# Editing a minibinder against a Bradyrhizobium cupin

The target is a cupin type-2 domain-containing protein from Bradyrhizobium.

Target sequence: MKPGQPVKDASHLYEVERRAQHAARPGFRIMELQLSPTQKVPWHTHSNISDTFYVLEGEMRLFLQEPKEDLHLKPGDVYAVRPTRPHLVTNAGAKSLTFLILQGVGEYDYVPLASH

Starting binder: GEIKRMSREKALKAIEILVDLLDYDEEVAEDPEEAEKAIEMISFLMENPEKIDNPPEEYQEYVERVRR

Structure prediction before any mutation:
Amino acid sequence: MKPGQPVKDASHLYEVERRAQHAARPGFRIMELQLSPTQKVPWHTHSNISDTFYVLEGEMRLFLQEPKEDLHLKPGDVYAVRPTRPHLVTNAGAKSLTFLILQGVGEYDYVPLASH
Amino acid sequence: GEIKRMSREKALKAIEILVDLLDYDEEVAEDPEEAEKAIEMISFLMENPEKIDNPPEEYQEYVERVRR
Repeated sequence: MKPGQPVKDASHLYEVERRAQHAARPGFRIMELQLSPTQKVPWHTHSNISDTFYVLEGEMRLFLQEPKEDLHLKPGDVYAVRPTRPHLVTNAGAKSLTFLILQGVGEYDYVPLASH
Repeated sequence: GEIKRMSREKALKAIEILVDLLDYDEEVAEDPEEAEKAIEMISFLMENPEKIDNPPEEYQEYVERVRR
């Protein structure tokens, strides 16, 4: 996949049903996202921070590269994505997916990825 | 990595403990190195919930707060 221009705020790059920020300080934040069955967080990486996902409601299908993985996360599941690792967050079910993301430690960015 | 499981109660407790440290403990909140350490310890617990019964020594006091 080919990287696009890094951005510091990705909220305008994809649609979600609901977004909330539970904590924020330099180098760390906790986000909550809610995705409909057809919404996704597109293929991307983060240059400096890890994403730790925690599923609250619904079911997540998480696609990764380096190495390639295709994961199904249910409420109560935790998964951490290391910096630079490409990932795609999708809703695996027919109802809304709600999850937390603990993001850090380091300077946040969002690096969109496109297929060749 | 691996998919791990953490009860909702423990996960929310861990986050609450982190926020309390950042709000109430001036040494943590006002010292970037201590704040980073607290964040790393809670993140470690979230990523390694199976180690809650035998955590690395440097994380024991935070893990014990969540276990309680």

All structures and binding effects described here are computed predictions, not measurements.

## Round 1: E2→L

Binder edit E2→L ranks worse than the starting design, which stays the baseline. Glutamate and leucine alike only graze target V78 and Y79 from this loop position, so the contacts do not explain the drop.

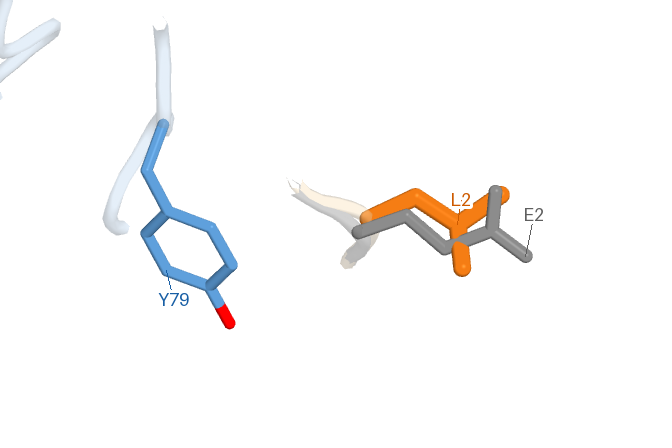
E2→L beside target Y79, with the old side chain in gray, the new one in orange and the target in blue. Dashes in these pictures mark polar contacts in a single prediction; some don't hold up in repeat predictions, and the text doesn't count them.

## Round 2: K4→F

With K4→F, predicted affinity is much lower. This loop residue keeps its backbone hydrogen bond with target V78. Elsewhere, binder A29, E36 and M46 lose their contacts with target R25, V105 and Y54 respectively, while binder D23 gains a salt bridge to R25. The harm may come from these distant changes.

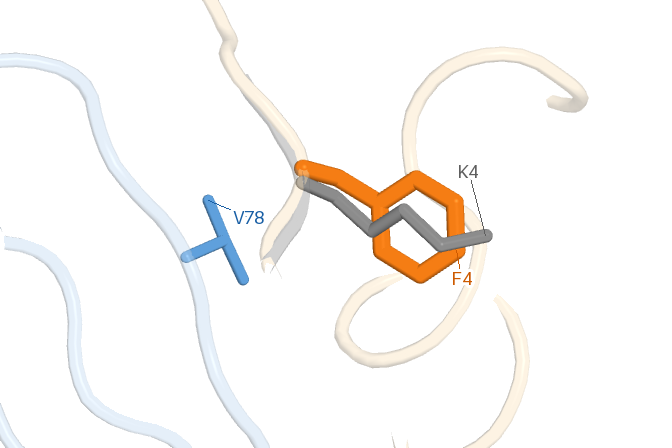
K4→F with target V78.

## Round 3: R5→F/E47→Y

R5→F/E47→Y is expected to hurt. In the binder's first loop, R5 forms a salt bridge with target D77 and hydrogen-bonds to the backbone of target P75; phenylalanine only rests against target G76. In helix 2, position 47 trades a hydrogen bond to target T52 for packing against Y79 and A80 and a bond to the A80 backbone. Either edit could be responsible.

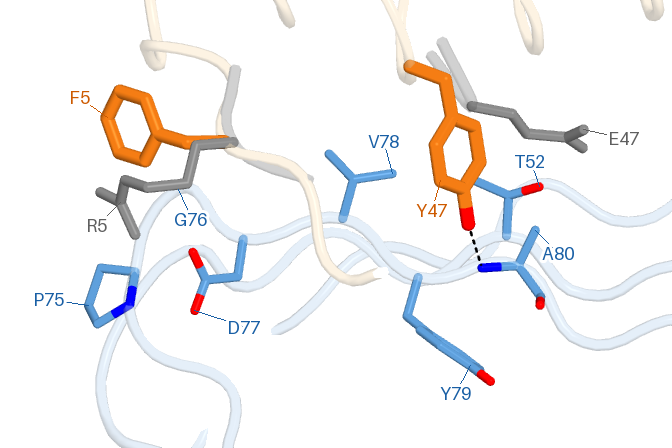
R5→F/E47→Y with target T52 and P75 through A80.

## Round 4: S7→M

S7→M is predicted to be strongly deleterious. Binder S7 sits just before helix 1, where its backbone hydrogen-bonds to target Y54. The variant cannot be placed reliably on the target, so there are no new contacts to interpret.

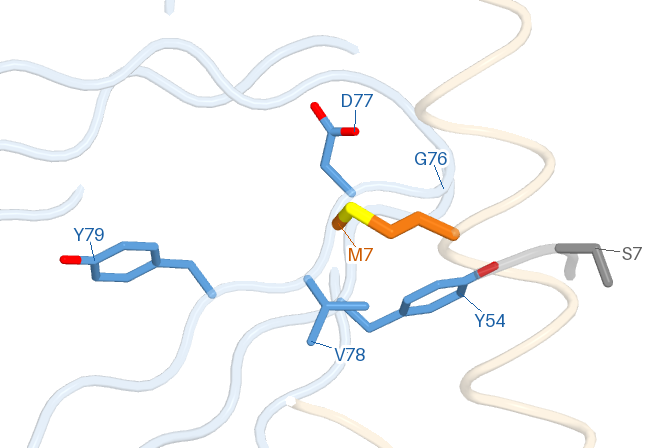
S7→M laid onto the baseline's pose, with target Y54 and G76 through Y79.

## Round 5: M6→L/R8→P

M6→L/R8→P ranks far worse. Binder L6 keeps the backbone hydrogen bonds to target Y54 and G76 and adds packing against Y54 and V78. At the start of helix 1, proline loses both R8's salt bridge with target E57 and its backbone bond to Y54. Proline has neither a charge nor an amide hydrogen, which may explain the result, though neither edit is tested alone.

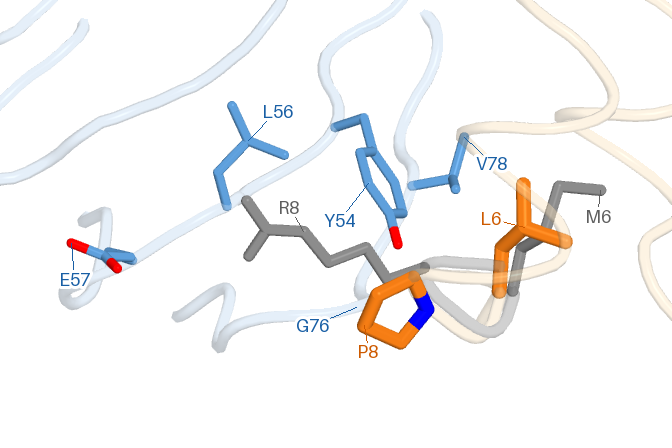
M6→L/R8→P with target Y54, L56, E57, G76 and V78.

## Round 6: R5→F

On its own, R5→F has a negative predicted effect. Contact with target G76 again replaces the salt bridge to D77 and the hydrogen bond to P75. This edit could therefore account for round 3, probably because an aromatic ring cannot satisfy these polar partners.

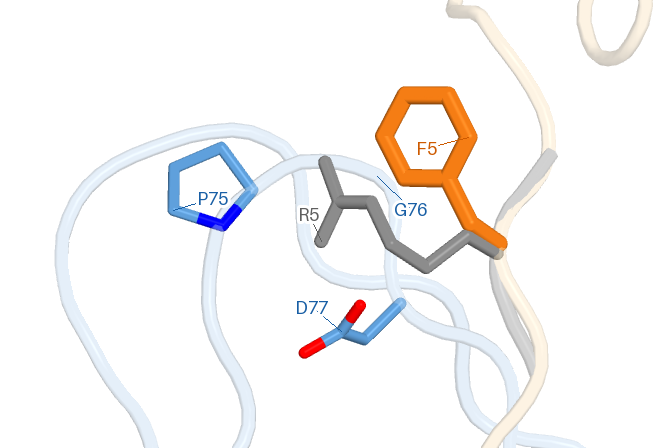
R5→F with target P75, G76 and D77.

## Round 7: I39→R/M46→F

Predicted affinity is higher with I39→R/M46→F, and both helix 2 edits enter the baseline. Where binder M46 lay against target Y54, F46 contacts target F28, I30, L102 and Q103, and its backbone bonds to T52. R39 largely gives up isoleucine's packing against target F28 and V105.

Elsewhere, binder M6 gains packing against target Y54 and V78, as does binder I15 against target L100, while binder I3, R5 and L18 lose some. A ring that fills this mostly hydrophobic patch of strands is a plausible source of the gain, but the edits are not separated.

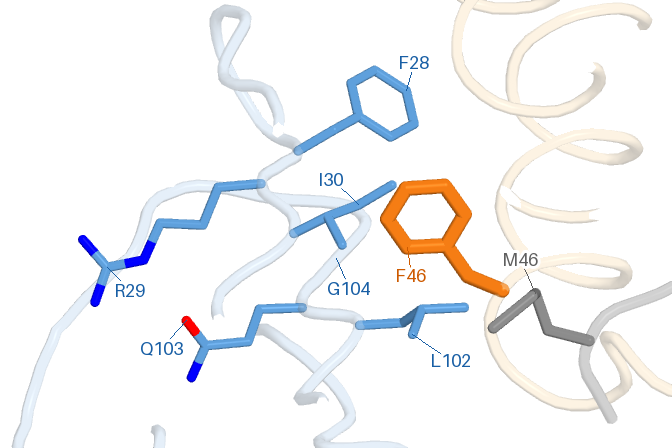
M46→F with target F28 through I30 and L102 through G104, the old binder laid onto the new pose.

## Round 8: S43→D

S43→D ranks worse than the new baseline. In helix 2, serine sits against target V105, whereas aspartate only brushes target S50, T52 and A80. Binder I3, M6 and I15 also lose packing. A carboxylate may be poorly suited to a site beside valine.

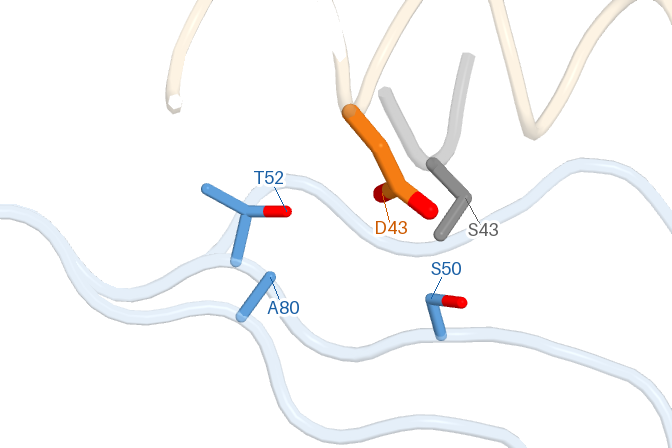
S43→D with target S50, T52 and A80, the old binder laid onto the new pose.

## Round 9: M6→Y

M6→Y is expected to hurt considerably. Tyrosine still lies against target Y54 and bonds to the G76 backbone, but the backbone bond to Y54 and the packing against target V78 disappear. Binder P49 also loses contact with target T52. The rigid ring may be too bulky for a space that flexible methionine fits.

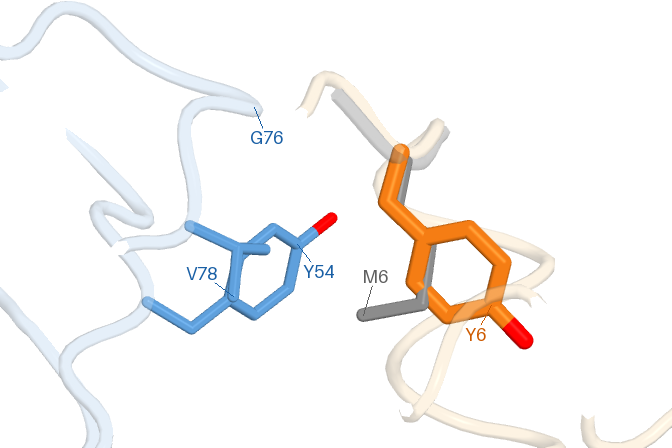
M6→Y with target Y54, G76 and V78.

## Round 10: D20→G

D20→G is predicted to be beneficial and joins the baseline. Neither residue at this helix 1 position makes a lasting contact with the target. However, binder I15 now reaches target I30, and binder R39 hydrogen-bonds to the backbone of target P26. The benefit seems indirect, perhaps from a small adjustment of the helices.

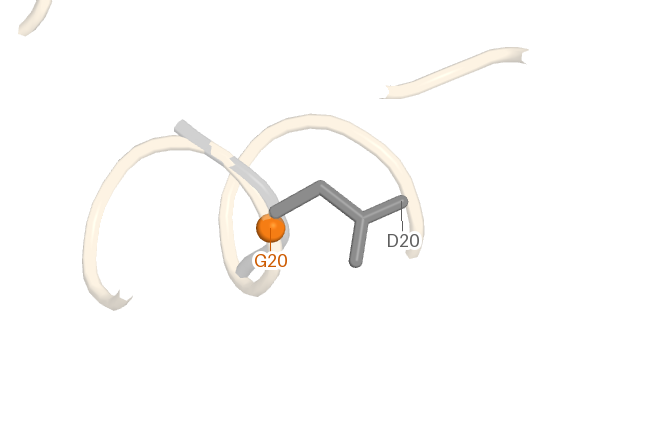
D20→G, with no target residue near enough to draw.

## Round 11: K4→R/I15→L

K4→R/I15→L leaves predicted affinity about the same and is not kept. Binder R4 retains the backbone bond with target V78 and adds packing there. In helix 1, L15 stays on target I30 but exchanges L100 for H22. Both conservative edits may be tolerated, or their effects may cancel.

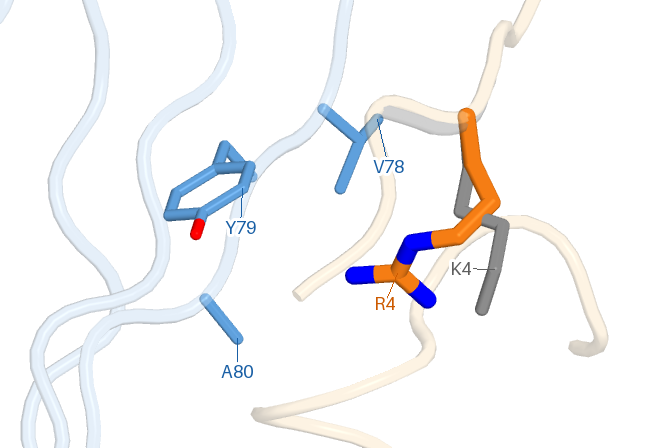
K4→R with target V78, Y79 and A80.

## Round 12: A11→G

The predicted effect of A11→G is positive, and this variant becomes the baseline. Removing the methyl group from helix 1 leaves little contact with target Y54 at this position, and binder R8 loses its backbone bond to that tyrosine. These losses do not explain the improvement.

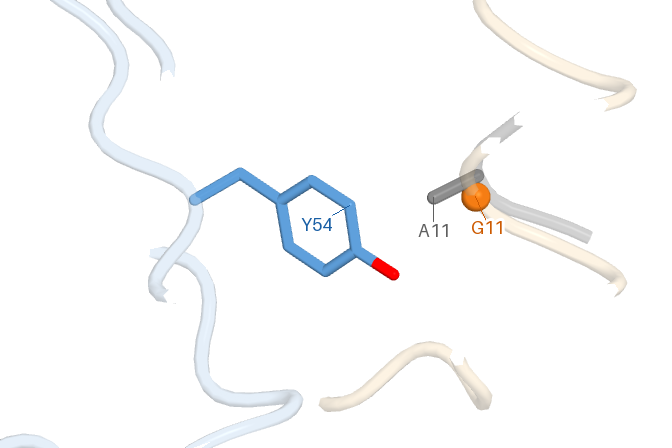
A11→G with target Y54.

## Round 13: K4→R/E47→T

K4→R/E47→T is predicted to be neutral, so the baseline stands. Binder R4 again adds packing against target V78. Binder E47 by now touches and hydrogen-bonds to target S50, which the shorter threonine hardly reaches. That bond appears dispensable, unless the arginine compensates.

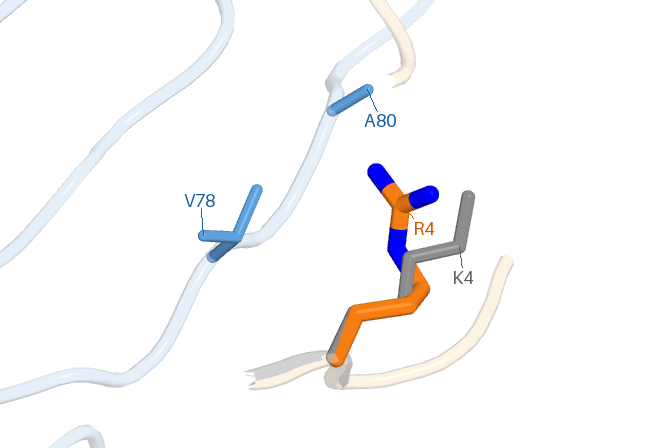
K4→R with target V78 and A80.

## Round 14: S43→E/F46→L

Predicted affinity is far lower for S43→E/F46→L. Binder E43 stays against target V105. L46 keeps the backbone bond to target T52 and touches L102 and G104, but loses F28, I30 and Q103. Binder R39 also leaves target F28, and binder M6 loses its bond to target Y54. The missing ring is a likely cause, though the added charge may contribute.

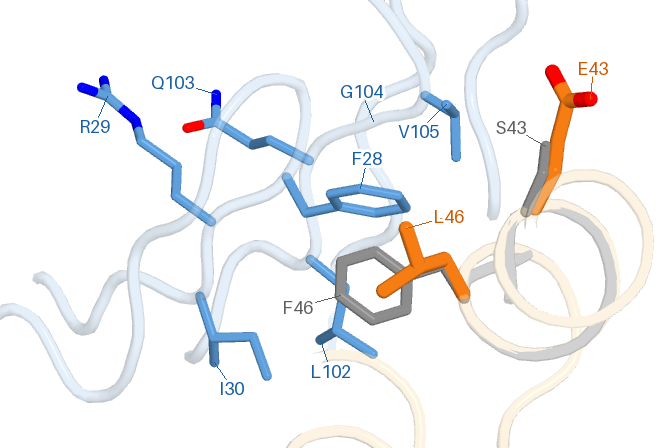
S43→E/F46→L with target F28 through I30 and L102 through V105.

## Round 15: S7→L/P49→F

S7→L/P49→F has a strongly negative predicted effect. Binder L7 keeps its backbone bond to target Y54 and adds packing against P75 and G76. In the loop after helix 2, F49 retains proline's contacts with target V78 and L102, loses T52 and gains Y54 and L100.

The binder also moves on the target. Its I3 leaves target L73, D77 and Y79, and its R8 pairs with target E32 but approaches the like-charged R18. One or both larger side chains may force this displacement.

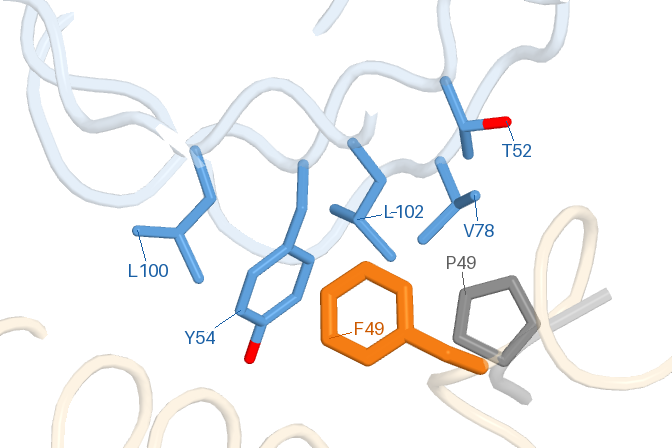
P49→F with target T52, Y54, V78, L100 and L102.

## Round 16: S43→T

S43→T ranks about level with the baseline and is not carried forward. Threonine rests against target V105 as serine does, suggesting room for an extra methyl group on a small, uncharged side chain.

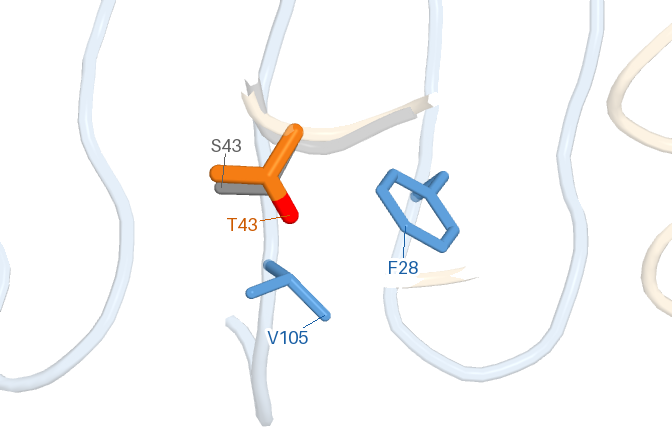
S43→T with target F28 and V105.

## Round 17: E2→I/L18→I

E2→I/L18→I is predicted to be deleterious. Before and after, binder position 2 only skims target V78 and Y79, and position 18 in helix 1 only skims target I30 and L102. Binder K4 and I15 gain packing, but M6 loses its backbone bond to target Y54. That loss may matter, though it cannot be assigned to either edit.

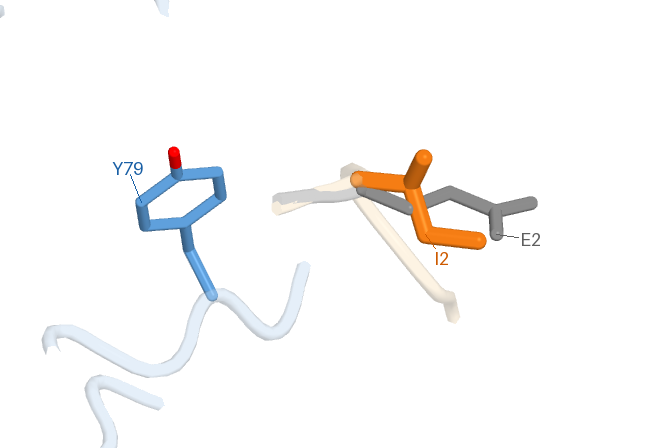
E2→I with target Y79.

## Round 18: V19→E

V19→E is expected to make little difference, and the baseline is unchanged. In helix 1, valine lies at the fringe of target A23 and I30, while glutamate reaches far enough to pack against A23. The position appears to tolerate a charge without profiting from it.

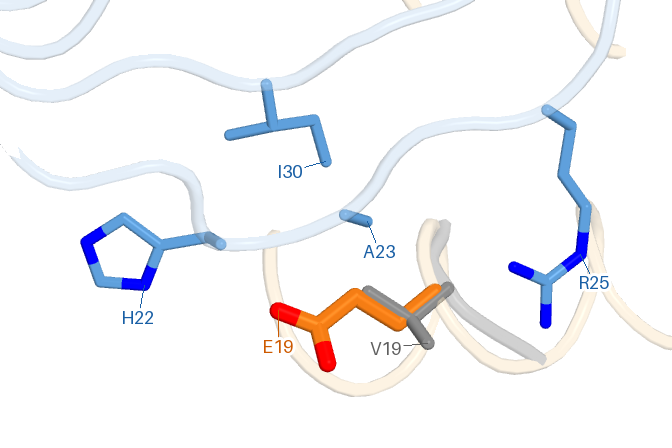
V19→E with target H22, A23, R25 and I30.

## The best design

The best design carries A11→G/D20→G/I39→R/M46→F. It ranks far better than the start, and its interface is modelled with confidence.

Final binder: GEIKRMSREKGLKAIEILVGLLDYDEEVAEDPEEAEKAREMISFLFENPEKIDNPPEEYQEYVERVRR

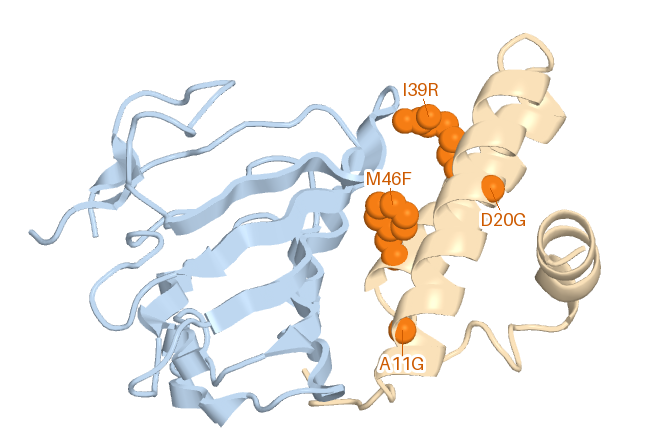
The whole final complex, with the target in pale blue, the binder in pale orange and side chains that differ from the start as orange spheres.

## What this target wants

The predictions favor a binder loop whose backbone, at positions 4, 6 and 7, hydrogen-bonds to target V78, G76 and Y54. Within it, hydrophobic I3 covers target L73 and Y79, positive R5 pairs with target D77, and flexible M6 lies against Y54 and V78. They disfavor the aromatic residues tried at binder positions 4 to 6, larger hydrophobic residues at S7 and aliphatic replacements for E2.

On the target's hydrophobic strands, the favored design places aromatic F46 against target F28, I30 and L102. Around it, binder I15, L22, I42 and P49 add nonpolar packing, and binder R39 reaches the backbone of target P26. Binder position 43 suits serine or threonine, while variants with an acid there rank worse. Acidic binder residues D23 and E26 pair with target R25, although no edit tests them.

The predictions also favor glycine at binder positions 11 and 20, for reasons the contacts leave uncertain. Variants that place proline at 8, leucine at 46 or phenylalanine at 49 rank far worse, though each carries a second edit that may be partly or wholly responsible.